Computed Effects of Mutations in a Minibinder Against a Bacterial Nucleotidyltransferase Domain

The target was a polymerase beta nucleotidyltransferase domain-containing protein from a bacterial candidate phylum, with this sequence: MAKMPQRSNVRKISLFGSRLHGDFSDTSDIDLLLELAEPVGYFELVRMQDYFEESLGEKVDLVEPEALSKYFRSQVLAEAEPIYEG
The binder was a 92-residue minibinder, which began as: SRAAIAAWAEAQGFRSIDEAKAKLKEFMRGQGWRALSAESPQGPTDPNIWSVKVRFRSVRRPNVILTVQLVLERRGGVWHPIELLPRPRVRN

Computed backbone of the complex, before any changes:
């Protein structure tokens, strides 16, 4: 976390999706919910995602709350488990 | 482009989630993208809402990755796209 891009801008990172529930049946990405104090551009999001993929050794889908499907958002927010709080 | 994917998706109806996944991969291959991984998360509490999420690598620029999520609704035994993520947007 110390070298995470945009560290001072990150309010919370949470785990959600199949990896939260220990589901290993698919080759799933690690789904991370990213909550920022101020929005960032696409390239900065890509830099942050690359950081997590390098750090975790796994593929990562880094998603802001407003980019969640409107059909899945409330469930995702209810089930997400914080792994970092700034 | 995401606009091309959206236009394609609006015309689709699938008999199953597996067909939706296969057809998305087929369409994207024709657009110059190779699938790397796929998943089909179950819908929240509605068995008639489901999604397909696939990561793609650009054939022309192999360091470029695109993740496409297609949310589907079953109506009359047919799965119809109702949301495409990420959404198309205007560039600054």
């Amino acid at each position: 976390m110390a070298k995470m891009p945009q560290r001072s801008n990150v309010r919370k990172i949470s785990l959600f999706g199949s990896r939260l529930h220990g589901d290993f049946s698919d080759t799933s990405d690690i789904d991370l919910l990213l909550e920022l104090a101020e929005p960032v551009g696409y390239f900065e999001l890509v830099r942050m995602q690359d950081y997590f993929e390098e750090s975790l050794g796994e593929k990562v889908d880094l998603v802001e709350p407003e980019a969640l499907s409107k059909y899945f958002r409330s469930q995702v927010l209810a089930e997400a488990e914080p792994i970092y709080e700034g | 482009s995401r606009a091309a994917i959206a236009a394609w998706a609006e015309a689709q109806g699938f008999r199953s989630i597996d067909e939706a996944k296969a057809k998305l991969k087929e369409f994207m291959r024709g657009q110059g993208w190779r699938a790397l991984s796929a998943e089909s998360p179950q819908g929240p509490t509605d068995p008639n809402i489901w999604s397909v999420k696939v990561r793609f690598r650009s054939v022309r620029r192999p360091n470029v990755i695109l993740t496409v999520q297609l949310v589907l609704e079953r109506r009359g035994g047919v799965w119809h796209p109702i949301e495409l993520l990420p959404r198309p947007r205007v560039r600054n």

The structures and the outcomes below were all computed, not measured; they are likely effects according to a structural model, and no experiment has verified them. Enzymes of this family typically use clustered acidic residues to hold catalytic metal ions. The site on the target was strongly acidic in places, with D29, D31 and D61 on strands and D50 and E53 on a helix. Beside these lay a less charged region formed by Y71 and F72, with H21, Q75 and E79 nearby. The binder covered the site mainly with its four strands. In the starting model, I49, S51 and V71 packed against F72, E83 hydrogen-bonded to S69, and K53 and R55 formed salt bridges with target acids. Each mutant was compared with the best design so far, called the parent.

The first mutation was E39W, on the binder's first strand. E39 lay close to D29 and D31 of the target, where its negative charge faced two others. The mutant was predicted to be beneficial and became the parent. In the model, W39 packed on S28, D29, D31 and D61 and hydrogen-bonded to D31. Removing a like charge from an acidic patch while adding a large aromatic surface probably accounted for the gain.

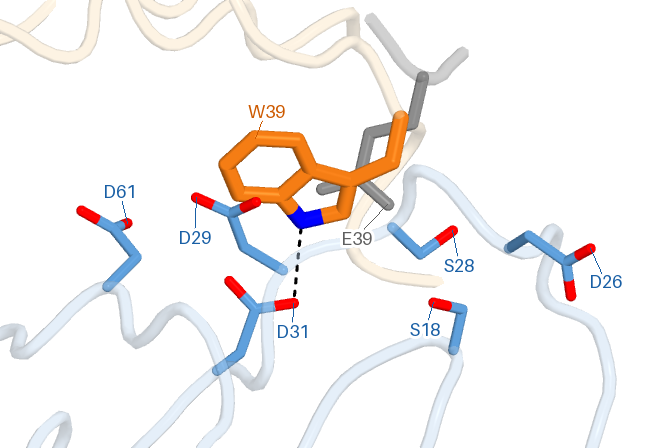
Close-up of E39W, with the old side chain in gray, the new one in orange and target residues S18, D26, S28, D29, D31 and D61 in blue. The close-ups each come from a single predicted structure, whose polar contacts are dashed; only those that persist from model to model count as bonds in the text.

Two positions along the same strand, P41R was tried. The backbone of P41 hydrogen-bonded to the backbones of G17 and S18. This mutant scored below the parent, which was kept. R41 did form a salt bridge with E79 and contacts with H21 and F72, but the binder shifted, and W39 lost its packing on S28 and D29. That disturbance may have outweighed the new charge pairing.

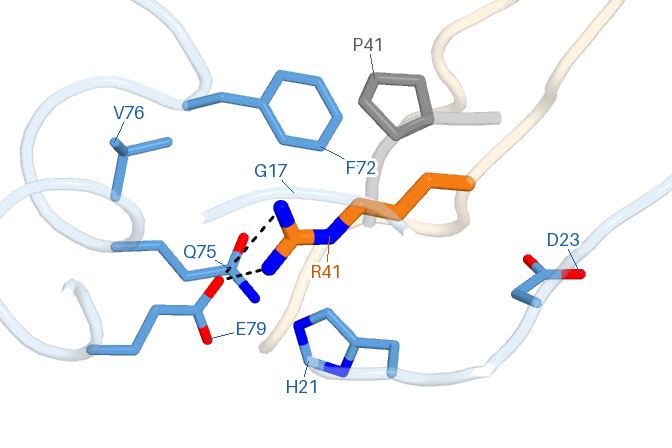
Close-up of P41R, with the old binder laid onto the new pose and target residues G17, H21, D23, F72, Q75, V76 and E79 drawn.

Next came the triple mutant G43L/H80R/P88E. G43, in a loop, made a backbone hydrogen bond to Q75, while H80 and P88 on the fourth strand had no steady contact with the target. A large gain was predicted, and all three mutations were carried into the parent. L43 kept the backbone bond and packed on H21; R80 still made no steady contact, and E88 only grazed Y42. Leucine's added nonpolar surface was a plausible contributor, but the three mutations were not separated here.

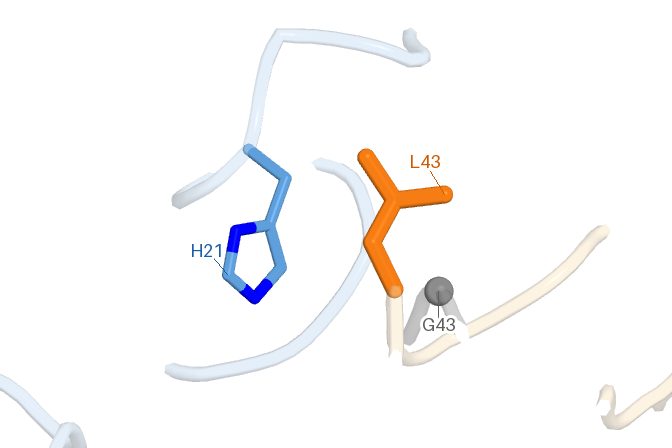
Close-up of G43L, with target residue H21 drawn.

The mutation R91L replaced an arginine near the end of the fourth strand that held salt bridges with D50 and E53. It was predicted to be deleterious, and the parent stayed in place. L91 had only a marginal contact with V46. The likely reason is plain: leucine carries no charge with which to answer the two acids.

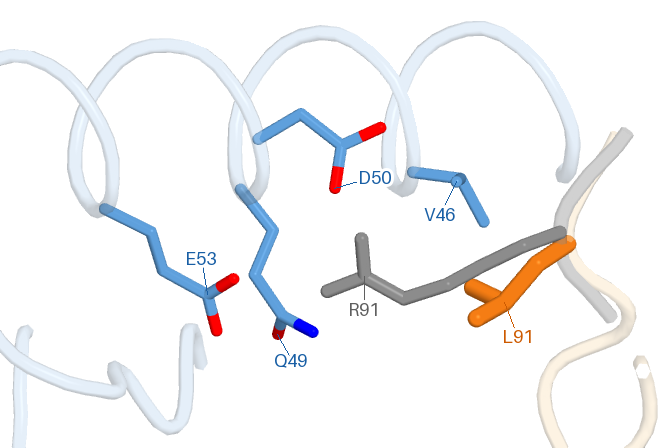
Close-up of R91L, with target residues V46, Q49, D50 and E53 drawn.

Three mutations were then combined as W39R/Q42S/I82V. W39 packed on S28, D29, D31 and D61, Q42 packed on F72, and I82 packed on Y71. The combination scored below the parent and was not carried forward. R39 formed a salt bridge with D31, S42 made little contact with F72, and V82 still packed on Y71. Lost aromatic and side-chain surface may have mattered more than the added charge pair, though the loss cannot be assigned to any one of the three.

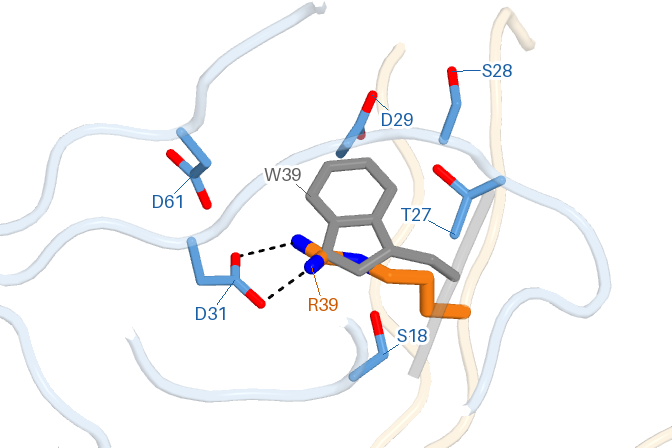
Close-up of W39R, with target residues S18, T27, S28, D29, D31 and D61 drawn.

Another triple mutant was P41L/V71S/R87F. In the parent, P41 made its backbone bonds to G17 and S18, V71 packed on Y71 and F72 of the target, and R87 formed a salt bridge with D61. The predicted loss was large, and the parent was retained. The model gave no dependable placement for this mutant, so its contacts could not be read. Serine offers less nonpolar surface than valine, and phenylalanine cannot pair with an acid, but the shares of the three mutations remain unknown.

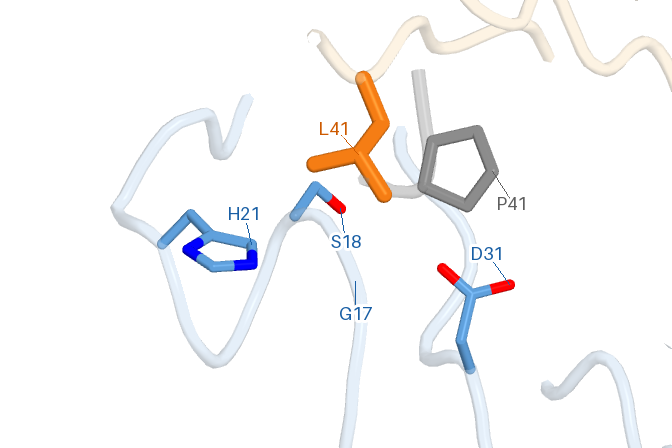
Close-up of P41L, with the variant laid onto the earlier design's pose and target residues G17, S18, H21 and D31 drawn.

E83N changed a single residue on the fourth strand. E83 packed on S69 and Y71 and hydrogen-bonded to S69 and to the backbone of K70. The mutant scored far below the parent, which remained the reference. Again the binder could not be placed with confidence, leaving no new contacts to interpret. Asparagine is shorter than glutamate and uncharged, so it may have been unable to maintain the same bonds.

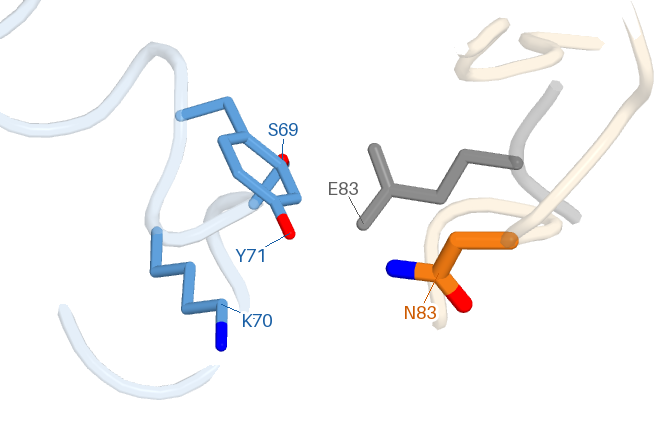
Close-up of E83N, with target residues S69, K70 and Y71 drawn.

V90F enlarged a nonpolar residue near the end of the same strand, where V90 had only a slight contact with V46. The mutation was expected to hurt, and the parent was unchanged. F90 touched V46 just as lightly, and R55 gained a hydrogen bond to the backbone of V60. These contacts do not explain the loss.

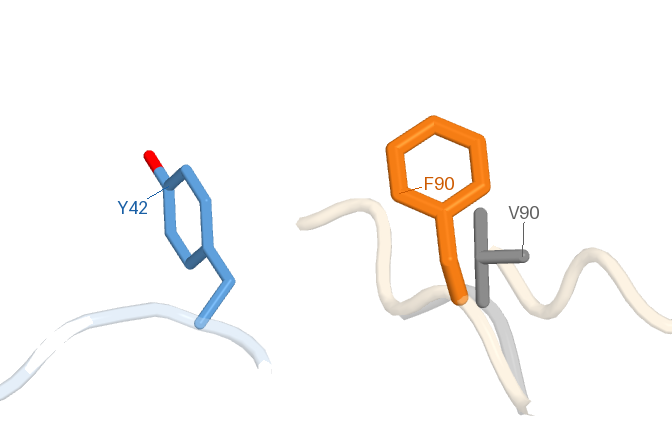
Close-up of V90F, with target residue Y42 drawn.

The next mutant was P44I/L85Y/V90S. P44 packed on F72, L85 packed on S69, and V90 lay loosely against V46. A large loss was predicted, and none of the mutations was kept. With no reliable pose for the mutant, there were no contacts from which to judge the cause, and the three effects could not be told apart.

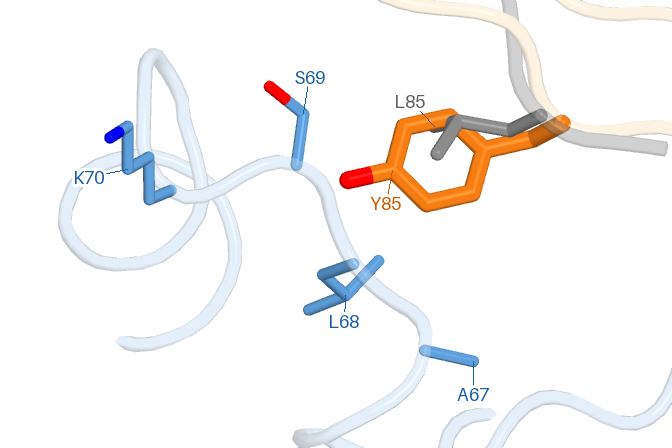
Close-up of L85Y, with target residues A67, L68, S69 and K70 drawn.

L43N returned to the loop, where L43 packed on H21 and made a backbone hydrogen bond to Q75. The mutant was predicted to be strongly deleterious, so L43 stayed. N43 packed on F72 and hydrogen-bonded to the backbone of Y71, but the binder shifted and W39 lost its contacts with S28, D29 and D31. Asparagine's shorter, polar side chain may have suited this spot poorly, although the contacts alone do not account for so large a loss.

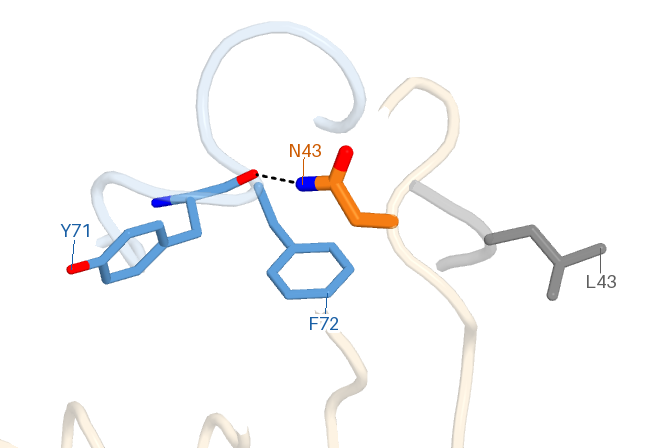
Close-up of L43N, with the old binder laid onto the new pose and target residues Y71 and F72 drawn.

S40V exchanged a small polar residue on the first strand for a nonpolar one. S40 made only light contact with S18. The mutation was predicted to be neutral, and the parent was kept. V40 touched S18 no more firmly, which fits a position with little part in the interface, even though R55 gained a salt bridge with E53.

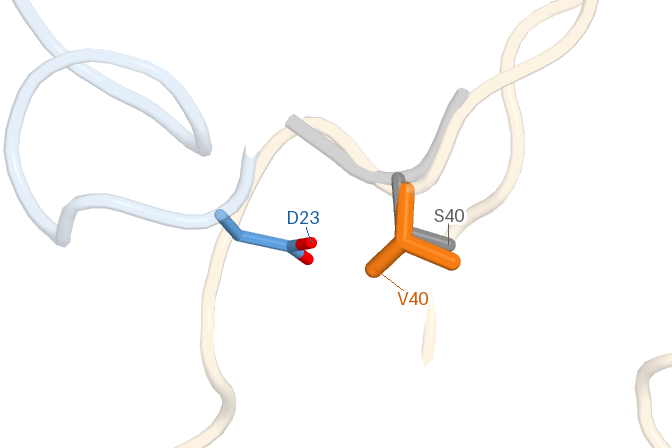
Close-up of S40V, with target residue D23 drawn.

P44D was tested alone in the loop, where P44 packed on F72. It scored below the parent and was set aside. D44 lost that packing and lay close to E79, while P41 lost its backbone bond with G17 and Q42 its packing on F72. A negative charge beside a target acid, in place of a nonpolar ring, was probably unfavorable.

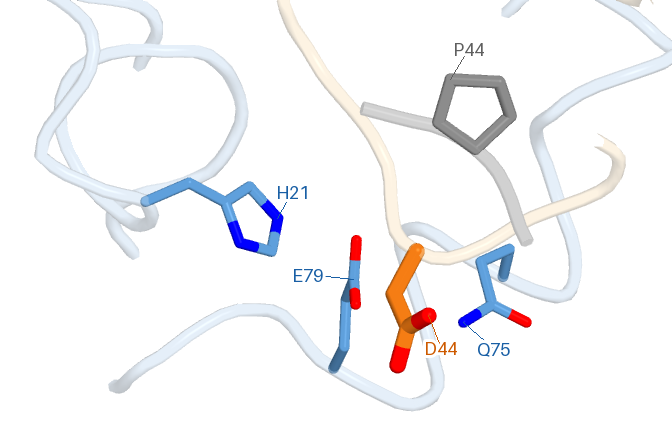
Close-up of P44D, with the old binder laid onto the new pose and target residues H21, Q75 and E79 drawn.

R89K preserved the positive charge on the fourth strand. R89 packed on V46 and hydrogen-bonded to Q49 and to the backbone of L62. The mutant was predicted to be deleterious, and R89 was retained. K89 had no steady contact with the target, and the binder shifted. Charge alone was evidently not enough in the model; arginine's larger polar group may have been needed for the several contacts.

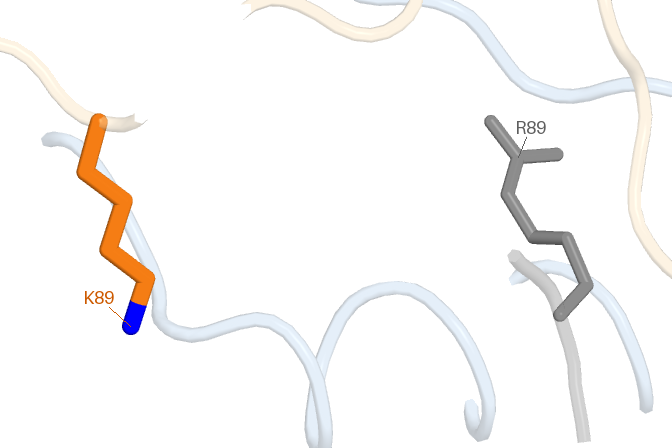
Close-up of R89K, with the old binder laid onto the new pose and no target residue close enough to be drawn.

Q69D introduced a negative charge on the third strand, where Q69 made slight contact with S69 and F72 of the target. The predicted effect was neutral, and the parent did not change. D69 still brushed S69, and W39 moved toward S18 and H21. With so little contact before or after, the position probably contributed little.

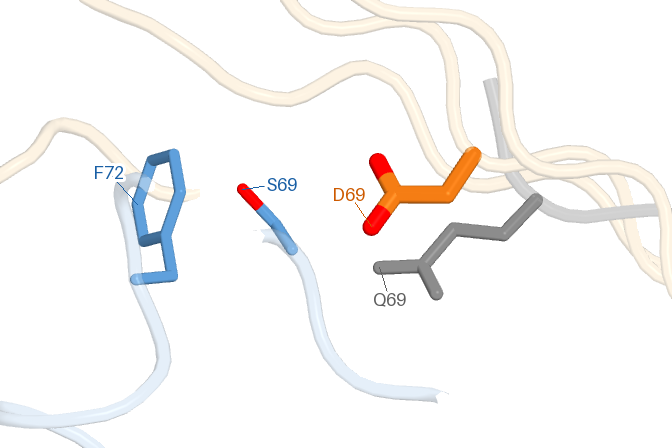
Close-up of Q69D, with target residues S69 and F72 drawn.

L43K was a further mutation of the loop residue that packed on H21 and made a backbone bond to Q75. It scored level with the parent, and L43 was kept. K43 preserved the backbone bond but not the packing on H21. Lysine is polar at its tip but has a long hydrocarbon chain, which may be why it was tolerated.

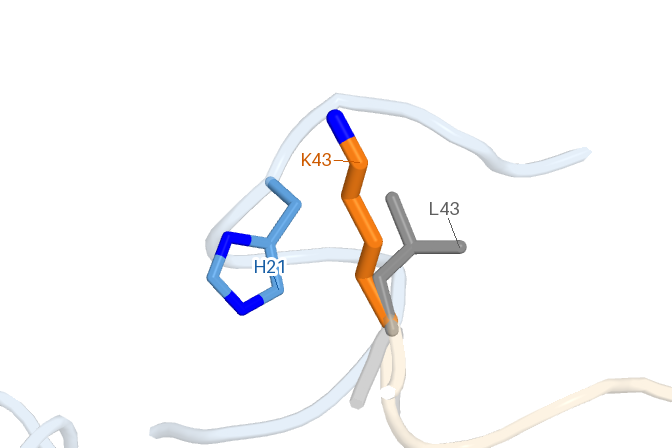
Close-up of L43K, with target residue H21 drawn.

P41R was then tried again, now in a parent that carried L43, R80 and E88. P41 still made backbone bonds to G17 and S18. In this setting the mutation was predicted to be beneficial, and R41 entered the parent. It packed on H21 and formed a salt bridge with E79, while W39 moved onto G17, S18 and H21. Pairing opposite charges probably helped, but the same pair had appeared in the earlier P41R mutant, so the contacts do not show why the background mattered.

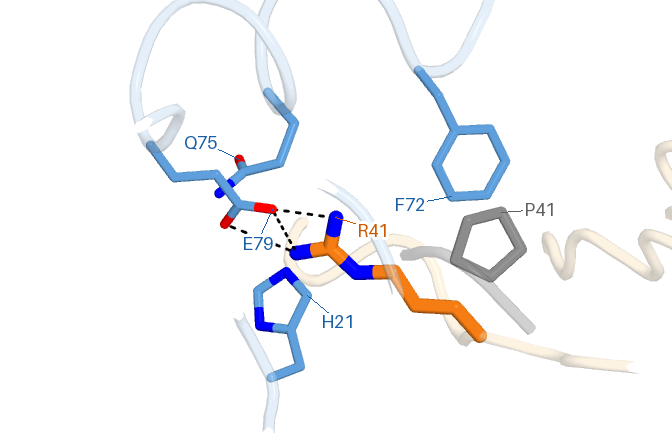
Close-up of P41R, with the old binder laid onto the new pose and target residues H21, F72, Q75 and E79 drawn.

L43W placed a larger aromatic residue in the loop, where L43 now packed on F72. The mutant scored far below the parent and was not adopted. W43 packed on F72 and Q75, and K53, R55 and R91 each gained a salt bridge, yet W39 lost its contacts with G17, S18 and H21. The bulk of the second tryptophan may have displaced the first.

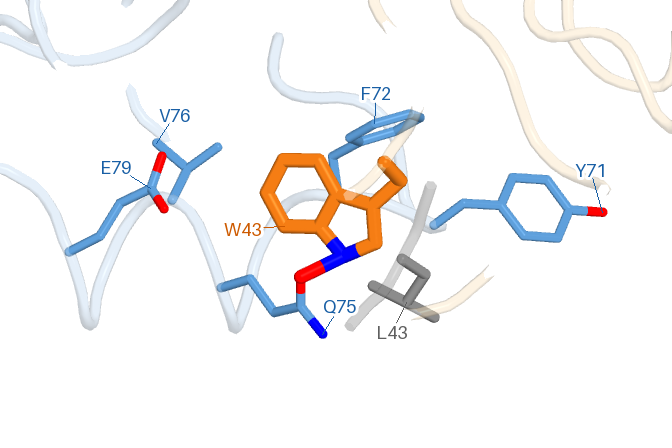
Close-up of L43W, with target residues Y71, F72, Q75, V76 and E79 drawn.

R87G removed the side chain that formed a salt bridge with D61 from the fourth strand. A large loss was predicted, and R87 remained. G87 made no steady contact, the binder shifted, and R55 also lost its salt bridge with D61. Losing positive charge beside this acid was the likeliest cause.

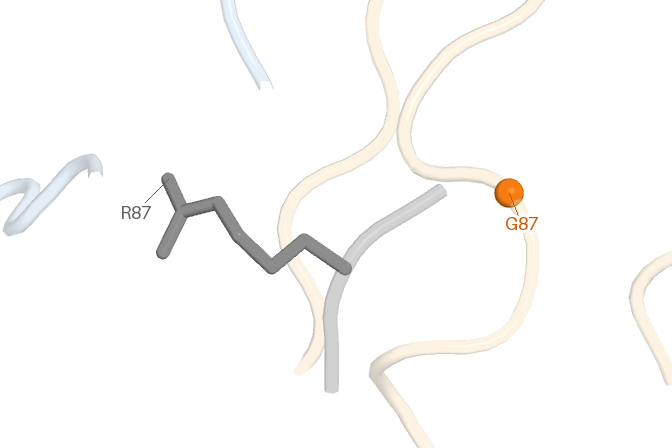
Close-up of R87G, with the old binder laid onto the new pose and no target residue close enough to be drawn.

R87E reversed the charge at the same position, opposite D61. It too was predicted to be deleterious, though less severely than glycine, and the parent stood. E87 lay close to D61 with a like charge, and R89 and R91 lost their packing on V46 and K59. Loss of the salt bridge fits both mutants, but the contacts do not explain why glycine scored lower.

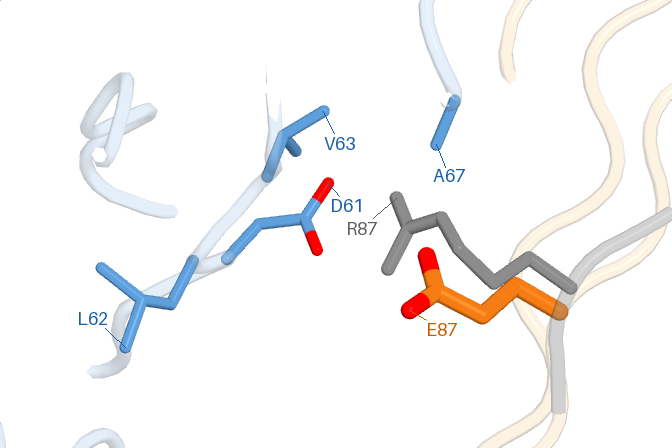
Close-up of R87E, with target residues D61, L62, V63 and A67 drawn.

The best design overall was therefore the mutant E39W/P41R/G43L/H80R/P88E, predicted to be far better than the starting design, with a confidently modelled interface. Its sequence was: SRAAIAAWAEAQGFRSIDEAKAKLKEFMRGQGWRALSAWSRQLPTDPNIWSVKVRFRSVRRPNVILTVQLVLERRGGVWRPIELLPRERVRN

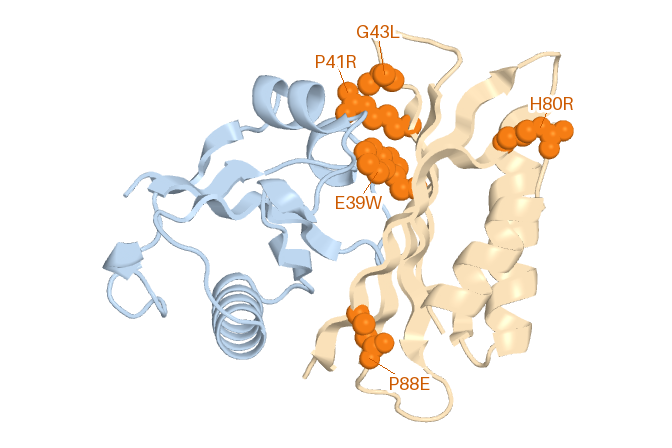
The whole final complex, with the target in pale blue, the binder in pale orange and the side chains that differ from the start shown as orange spheres.

Taken together, the predictions favored a binder that met the target's acids with arginine. R87 opposite D61 and R91 near D50 and E53 each scored worse when replaced, and R89 could not be exchanged for lysine without a predicted loss. R55, which paired with D29, D31 and D61 in the final model, was never mutated, so its importance is only inferred. At position 41, arginine opposite E79 was favored only in the later background. Position 39 favored tryptophan over glutamate; arginine there was tried only in a losing combination.

Around Y71 and F72, the predictions favored fitted, mostly nonpolar contacts. Position 43 accepted leucine or lysine but not asparagine or tryptophan, and proline was preferred to aspartate at 44. I49, S51, V71 and I82 supplied further packing, but none was tested alone. E83 was the exception among the acids, favored for its bonds to S69 and K70. Positions 40 and 69 tolerated the changes tried. The predictions advised against negative charge near D29, D31, D61 or E79, against loss of the fourth-strand arginines, and against extra bulk at 43 or 90.